Target, a SpoVT-AbrB domain-containing protein from unclassified Chloroflexota, possibly one domain of a longer protein: MTMTRVVQRVSADGLQLPRELIERWGAQEGQEVVIELARSFIYIVPAELDAVEIADRAATCVFDQVGDATAVGQPERVGERWRVPILLSYRSKQLGVLTYSLRGELLPDESDSAQTMRERSREG
Starting binder, an antibody Fv with a heavy chain (HC) and a light chain (LC): VH: QVQLQQSGPELVKPGASVKISCKASGYTLTGVQVNWVKQRPGQGLEWIGRIFLSDGKTNYSEKFKGKATLTADKSSSTAYMHLSSLTSVDSAVYFCARLEYNYLSGTFSIYWGQGTSVTVSS VL: DILLTQSPAILSVSPGERVSLSCRASQSIGGSLHWYQQRTNGSPRPLIKYASQSVSGIPSRFSGSGSGTDFTLNINSVESEDIADYFCQQIENLPLTFGAGTKLELK

The two are predicted to dock like this:
Amino acid sequence: MTMTRVVQRVSADGLQLPRELIERWGAQEGQEVVIELARSFIYIVPAELDAVEIADRAATCVFDQVGDATAVGQPERVGERWRVPILLSYRSKQLGVLTYSLRGELLPDESDSAQTMRERSREG
Amino acid sequence: QVQLQQSGPELVKPGASVKISCKASGYTLTGVQVNWVKQRPGQGLEWIGRIFLSDGKTNYSEKFKGKATLTADKSSSTAYMHLSSLTSVDSAVYFCARLEYNYLSGTFSIYWGQGTSVTVSS
Amino acid sequence: DILLTQSPAILSVSPGERVSLSCRASQSIGGSLHWYQQRTNGSPRPLIKYASQSVSGIPSRFSGSGSGTDFTLNINSVESEDIADYFCQQIENLPLTFGAGTKLELK
């Protein structure tokens, strides 16, 4: 792993990180981060998503891949995961569950597939 | 409450391009998608395609691939449709329809713009 | 593509009558159907979502029913302001498609 070293001056406005460093790190414009002070170090890590942000990702996913007649239920925090129930909009039926990391990454191995949920939406 | 404003009418020559905007005012909900619909005079409604505001993903009706290009600016809550190489059959009113999902209430809301008239004349 | 067939194409009514507008899908779409009203020179106005769910601000005289392939929009007591075109839209499969419409007019 090649370390990147940048020298920056603290100013009256604080400390500004170079855009190139942020881009190499992989952070996107508008992304929130957590800045944490520990003794003599400052750590910057991606912010964890809340239930609203997770629901938005789940809704976009299922409207695209399952169909516009889907509904996203209340995301549930289970350990280090968000679990999101997926429902049929016009009757009481759960189609499946999408599982996300706390940072909002879809975990396919812990989720029902779009194909399975589409098949369930057509049963009966 | 969402209100949609589309850009004004366009009168253009054959071969030209136009870009129609669809701007929402009010607050933004989850799962937002903007659909585009064509209506020729005295005729029904024809789905062109849609764009998801969260990630910019698009779906197009096969008929409109190569004719329409959909883009969005999430920060301004504005969607755009670019129509290229216009001919007389492209003369129509074009609507945007903004679909929003509120996961707390479990409701799906549908809002339509006022329409944008495009007239292609030589 | 899923074809939606609306009937009748034109319906002439008197104020106060109860009317039913039909929309039939070429294949099962479950409840994945919306109904719209469009007045002359107006934008489509959502009336019913998901076959039978009410839309906020729409008069209670409008109701929808059906599932699968056969859907109905009911207007319990027609008012003069209801004179318009009525369209169904399926949202089960891409491309999304609309019916050709029913024109509701006064006798």

Residues are numbered sequentially along each chain as shown. The site on the target combines helical residues (Ala51 to Gln65, plus Arg122), a short strand (Ala71, Val72) and loops (Asp68, Ala69, Gly73 to Pro75, Ser89, Tyr90). It offers a nonpolar surface around Phe63, Ala55 and Val72, ringed by the acidic residues Asp56, Asp64 and Asp68. In the starting model, HC Arg50 forms a salt bridge with Asp68, HC Phe52 and Tyr101 cover Phe63, HC Tyr103 lies over Val52 and Pro75, and the light chain reaches Asp68, Ala69, Ser89 and Arg122. Every structure and every binding effect described here is computed, not measured.

Each trial mutates the parent sequence, meaning the best design so far; a mutation is carried forward only if predicted binding improves.

Trial 1 combines HC Y101K, LC Y50H and LC I91T. HC Tyr101, in CDR-H3, sits against target Phe63, Ala71 and Val72 and hydrogen-bonds to the backbone of Val72. LC Tyr50 (CDR-L2) hydrogen-bonds to the backbone of Asp68 and covers Ala69, Ser89 and Tyr90, while LC Ile91 (CDR-L3) touches Asp68 and Ala69. Predicted binding is much weaker, and the parent sequence stays. The model does not place the new side chains reliably, so their contacts cannot be read. A likely factor is the loss of nonpolar surface, though the three mutations cannot be separated.

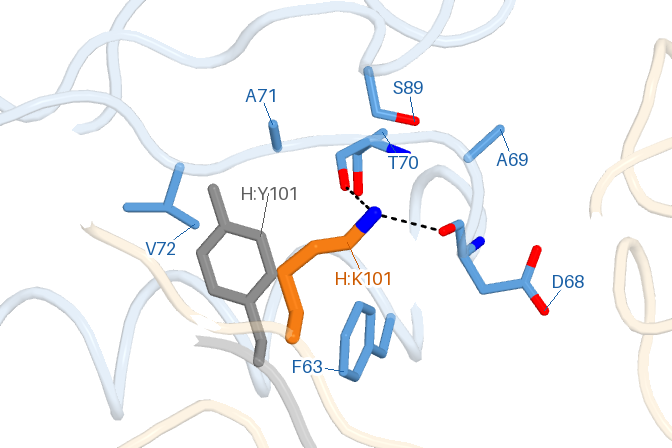
HC Y101K near target Phe63, Ala71 and Val72, with the old side chain in gray, the new one in orange and the target in blue. Each close-up shows one of several predicted models, with close polar atoms joined by dashes; some don't hold up in repeat predictions, and the text doesn't count them.

Trial 2 tests LC I91V alone, trimming the side chain that rests on target Asp68 and Ala69. Predicted binding is reduced, so isoleucine stays. Valine still meets Asp68 but loses Ala69, and HC Tyr101 gains a contact with Ala55. The smaller side chain probably fills the space less well.

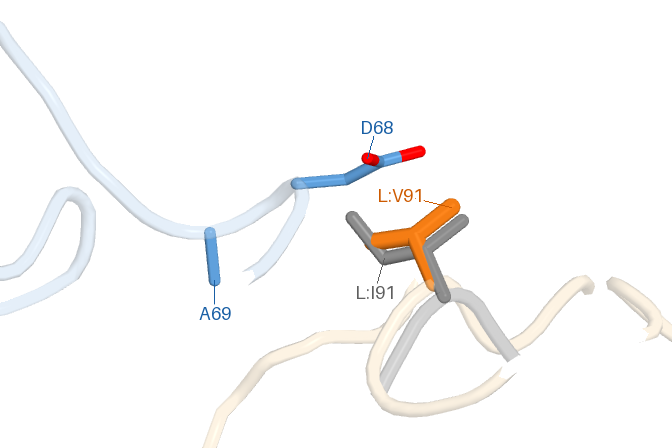
LC I91V beside target Asp68 and Ala69.

Trial 3 pairs HC F52S with HC F108L. Phe52, in CDR-H2, lies against target Thr60, Phe63 and Asp64; Phe108, in CDR-H3, also contacts Phe63. The result is a large drop in predicted binding, and neither mutation is kept. The new residues have no dependable placement in the model. Losing aromatic surface near Phe63 is a plausible cause, but the pair does not show which position matters more.

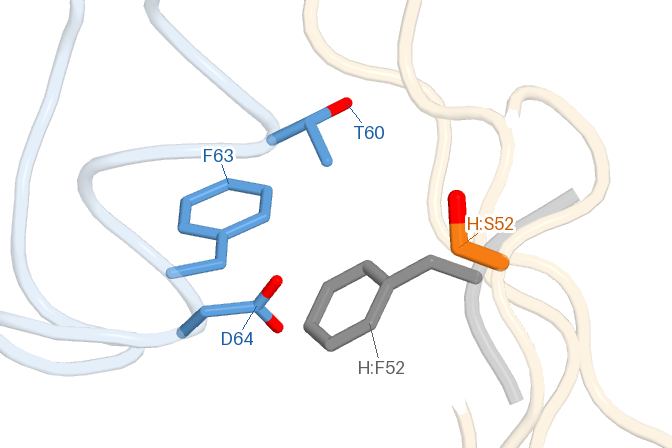
HC F52S facing target Thr60, Phe63 and Asp64.

Trial 4 brings together HC D55N, HC L99F and LC L96F. HC Asp55 (CDR-H2) only grazes target Thr60, HC Leu99 (CDR-H3) has no lasting contact with the target, and LC Leu96 (CDR-L3) brushes Asp68. Predicted binding is improved, and all three mutations enter the parent sequence. LC Phe96 now rests firmly against Asp68, perhaps because it is larger; the two heavy-chain positions touch the target no more than before. The credit cannot be divided among the three.

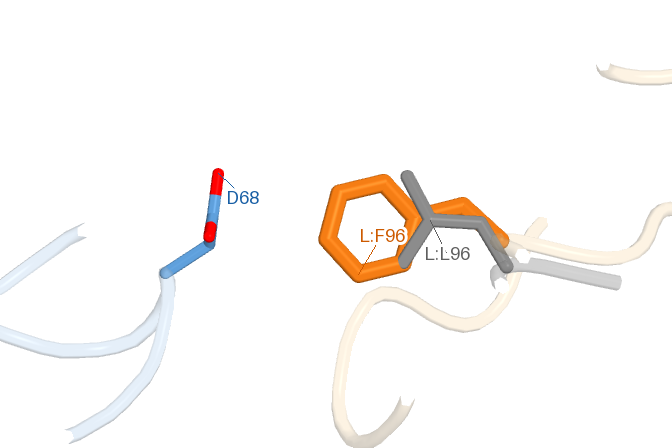
LC L96F next to target Asp68.

Trial 5 makes HC Y103L and LC Y50H in this new parent. HC Tyr103, in CDR-H3, spans target Ala51, Val52, Ala55, Gln74 and Pro75, and LC Tyr50 has the same contacts as in the first trial. Predicted binding falls sharply, and both tyrosines remain. HC Leu103 reaches only Ala55 and Pro75. LC His50 keeps its bond to the Asp68 backbone and gains one to Ser89, but no longer covers Tyr90. The shared theme may be lost aromatic surface.

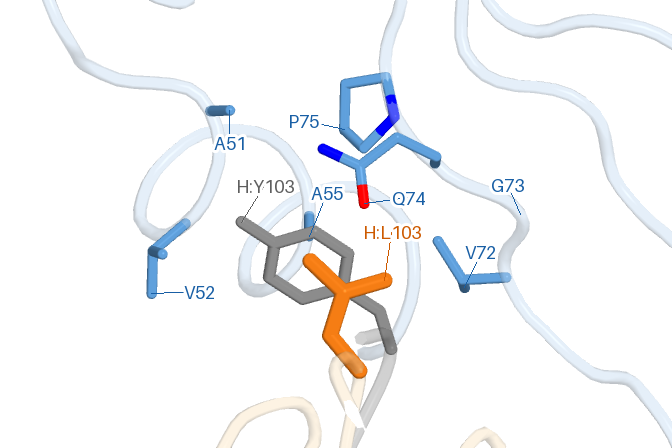
HC Y103L over target Ala51, Val52, Ala55, Gln74 and Pro75.

Trial 6 joins HC G31A to LC S32G. The backbone of HC Gly31, in CDR-H1, hydrogen-bonds to target Asp56; LC Ser32, in CDR-L1, skims Ala69 and Tyr90. Predicted binding is far weaker, and the parent sequence is unchanged. HC Ala31 touches Asp56 without the hydrogen bond, HC Thr30 loses Ala55, and the salt bridge from LC Glu92 to Arg122 disappears. These polar losses may explain the drop, but not which mutation causes it.

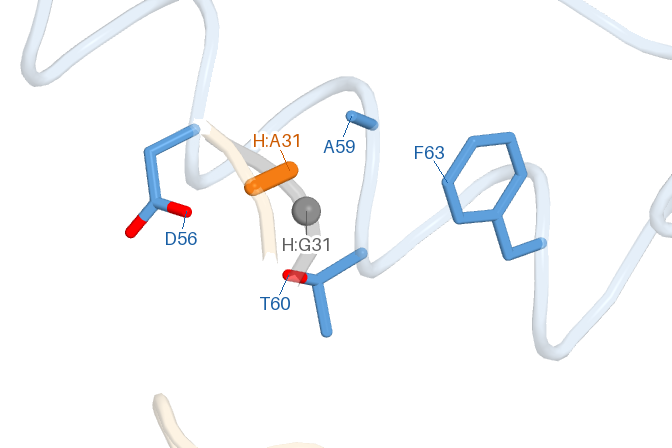
HC G31A near target Asp56, Ala59, Thr60 and Phe63.

Trial 7 combines HC N59Y, HC Y101G and LC G31N. HC Asn59 (CDR-H2) has slight contact with target Asp64, and LC Gly31 (CDR-L1) with Tyr90; HC Tyr101 still covers Phe63, Ala71 and Val72 and bonds to the Val72 backbone. Predicted binding is much reduced, and nothing is carried forward. None of the new residues is placed reliably. Glycine has no side chain to replace tyrosine's, which probably contributes, though the other two mutations may too.

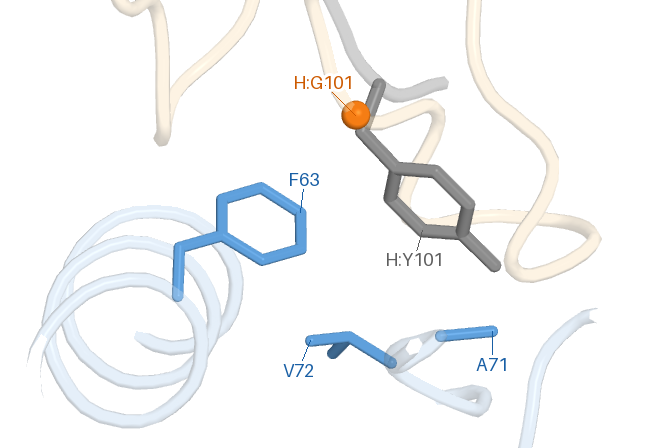
HC Y101G laid onto the earlier design's pose, with target Phe63, Ala71 and Val72.

Trial 8 tries two conservative mutations, HC K57R and HC Y103F. Lys57, in CDR-H2, forms a salt bridge with target Asp64 and also rests against it, while Tyr103 keeps its broad contact. Predicted binding is weaker, though not drastically, and the parent sequence stands. Arg57 retains the salt bridge but not the packing; Phe103 retains all its neighbors except Ala51. These small contact losses fit the result without dividing the blame.

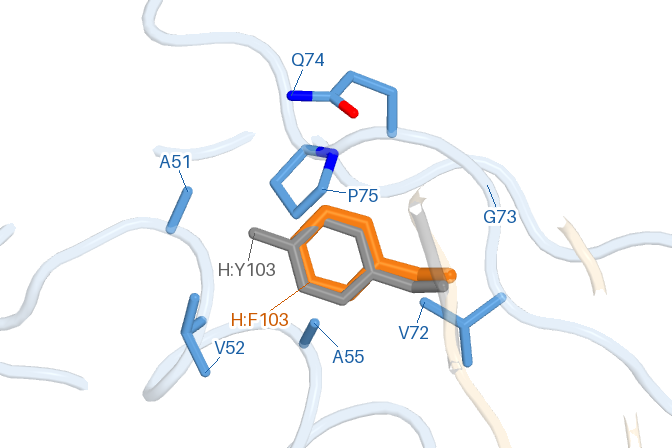
HC Y103F across target Val52, Ala55, Gln74 and Pro75.

Trial 9 changes one residue, HC L104R. Leu104, in CDR-H3, just reaches target Gln74. Predicted binding is essentially unchanged, so leucine is retained. Arg104 makes equally light contact with Val52 and Gln74, while HC Tyr103 gains Val72. With no acidic partner contacted, the added charge probably has little to do.

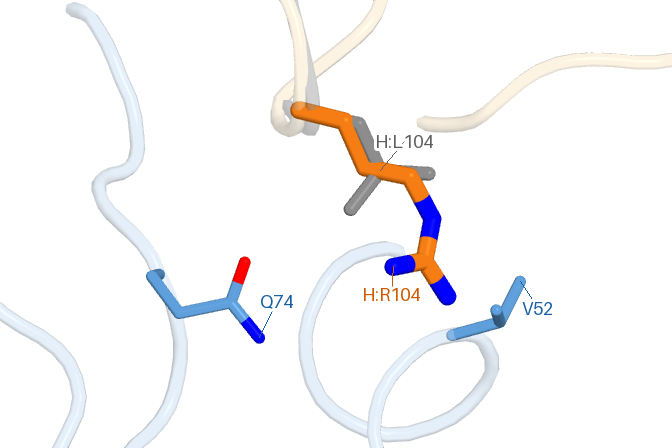
HC L104R near target Val52 and Gln74.

Trial 10 makes HC F108R alone. In the current parent, Phe108 has no stable contact with the target. Predicted binding is improved, and Arg108 joins the parent sequence. It lies against Phe63, forms a salt bridge with Asp68 and hydrogen-bonds to that residue's backbone; HC Leu104 also settles on Gln74. A positive charge beside an acidic residue is the likely benefit.

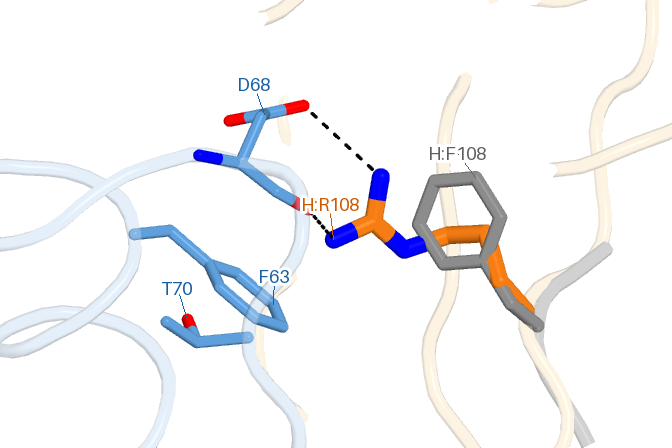
HC F108R with target Phe63, Asp68 and Thr70.

Trial 11 probes the same position with HC R108N, replacing the arginine that now engages Phe63 and Asp68. Predicted binding is reduced, and arginine stays. Asn108 merely skims Phe63, Thr70 and Ser89. HC Phe99 picks up Phe63, but HC Leu104 loses Gln74. Asparagine is polar but uncharged, so it cannot replace the salt bridge.

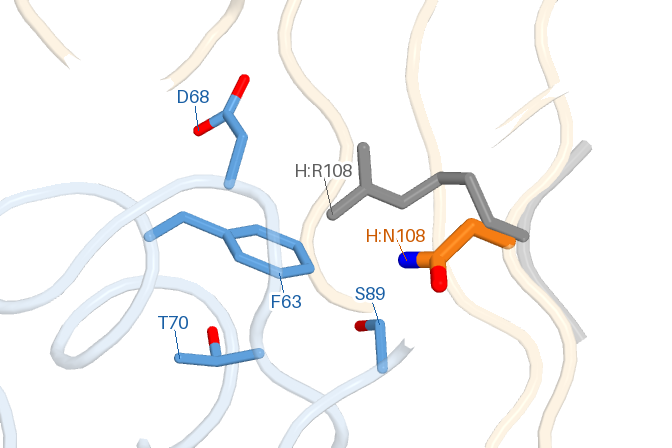
HC R108N with target Phe63, Asp68, Thr70 and Ser89.

Trial 12 unites HC G31A, LC G30Q and LC I91M. HC Gly31 bonds to target Asp56 through its backbone, LC Gly30 (CDR-L1) lightly meets Tyr90, and LC Ile91 touches Asp68 and Ala69. Predicted binding is weaker, and all three mutations are dropped. Yet HC Ala31 keeps its hydrogen bond and adds Ala59 and Phe63, while LC Gln30 bonds to the Ser121 backbone and rests on Arg122. Only LC Met91 loses a contact, Ala69. The contacts do not clearly explain the result.

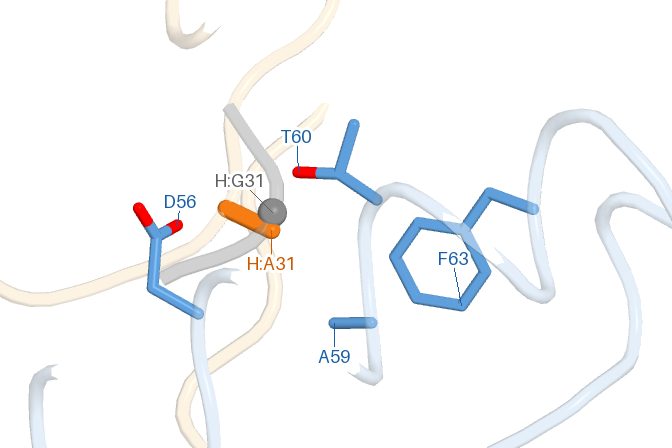
HC G31A in the later parent, near target Asp56, Ala59 and Phe63.

Trial 13 combines HC Q33N, HC Y103L and HC R108W. Gln33, in CDR-H1, hydrogen-bonds to target Asp68; Tyr103 covers Val52, Ala55, Gln74 and Pro75; Arg108 holds Asp68 and Phe63. Predicted binding is much weaker, and the parent sequence stays. Trp108 meets Ala59, Phe63 and Ala71 and bonds to the Thr70 backbone, but both side-chain links to Asp68, from positions 33 and 108, are gone. Leu103 loses Ala55 and Pro75, and HC Tyr101 loses Phe63 and Ala71. Asp68 left with fewer polar partners is a reasonable explanation, not a proven one.

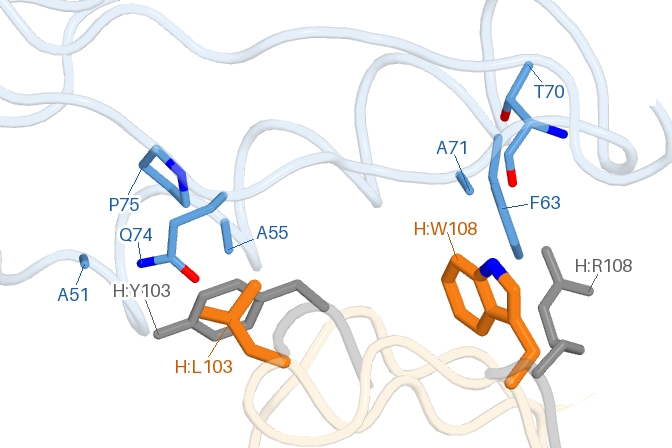
HC Y103L and HC R108W among target Phe63, Thr70, Ala71, Gln74 and Pro75.

Trial 14 isolates HC R50L. Arg50, in CDR-H2, forms a salt bridge with target Asp68 and hydrogen-bonds to the backbone of Phe63. Predicted binding drops by a large margin, and arginine remains. Leu50 finds no stable contact. A nonpolar side chain can supply neither the charge nor the hydrogen bond, which probably accounts for the loss.

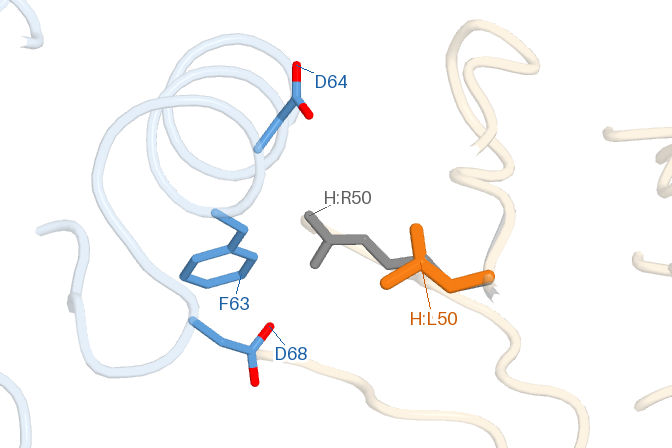
HC R50L near target Phe63, Asp64 and Asp68.

Trial 15 pairs HC S54L with LC I91V. HC Ser54, in CDR-H2, hydrogen-bonds to target Thr60, and LC Ile91 rests on Asp68 and Ala69. Predicted binding is stronger, and both mutations are adopted. HC Leu54 spreads over Asp56, Arg57 and Thr60; LC Val91 keeps only Asp68, and LC Tyr50 loses Tyr90. Because I91V alone reduces predicted binding in the starting design, the gain more likely comes from leucine's larger nonpolar surface, though the pair was not separated in this parent.

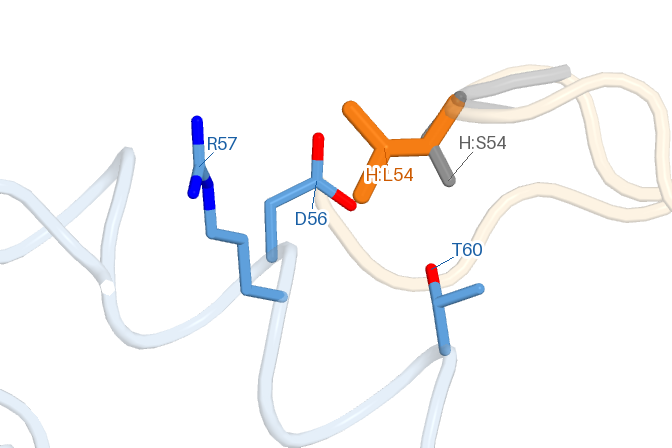
HC S54L over target Asp56, Arg57 and Thr60.

The best design overall carries HC S54L, D55N, L99F and F108R with LC I91V and L96F, and its predicted binding is far stronger than the starting design's: VH: QVQLQQSGPELVKPGASVKISCKASGYTLTGVQVNWVKQRPGQGLEWIGRIFLLNGKTNYSEKFKGKATLTADKSSSTAYMHLSSLTSVDSAVYFCARFEYNYLSGTRSIYWGQGTSVTVSS VL: DILLTQSPAILSVSPGERVSLSCRASQSIGGSLHWYQQRTNGSPRPLIKYASQSVSGIPSRFSGSGSGTDFTLNINSVESEDIADYFCQQVENLPFTFGAGTKLELK

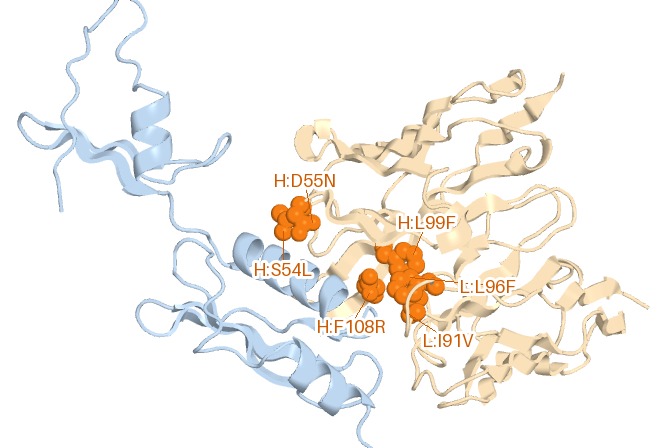
The whole final complex, with the target in pale blue, the binder in pale orange and the side chains that differ from the start as orange spheres.

The predictions favor a binder that meets Asp68 with positive charge. HC Arg50 and HC Arg108 have the clearest support, since each was tested alone: leucine at 50 is costly, and at 108 arginine surpasses both phenylalanine and asparagine. HC Lys57 plays a similar part at Asp64, though its one test came with another mutation.

Around this charge, the target appears to want broad, mostly aromatic surface. HC Phe52 and Tyr101 cover Phe63, HC Tyr103 covers Val52 to Pro75, and LC Tyr50 covers Ala69. Every replacement tried at these positions accompanies a loss, but always alongside other mutations, so their individual weights remain uncertain. A larger nonpolar residue at HC 54 and phenylalanine at LC 96 look favorable, with the same caution. LC 91 suits a compact nonpolar residue: isoleucine beats valine in the one isolated test, yet valine is accepted in the final combination.

It seems wise to avoid removing the arginines that face Asp68, shrinking the aromatic residues, or casually altering HC Gly31, whose two alanine trials both went with weaker predicted binding. HC 104 looks more tolerant. LC Glu92 and Asn93, which engage Arg122, were never mutated, so keeping them is a sensible default rather than a tested lesson.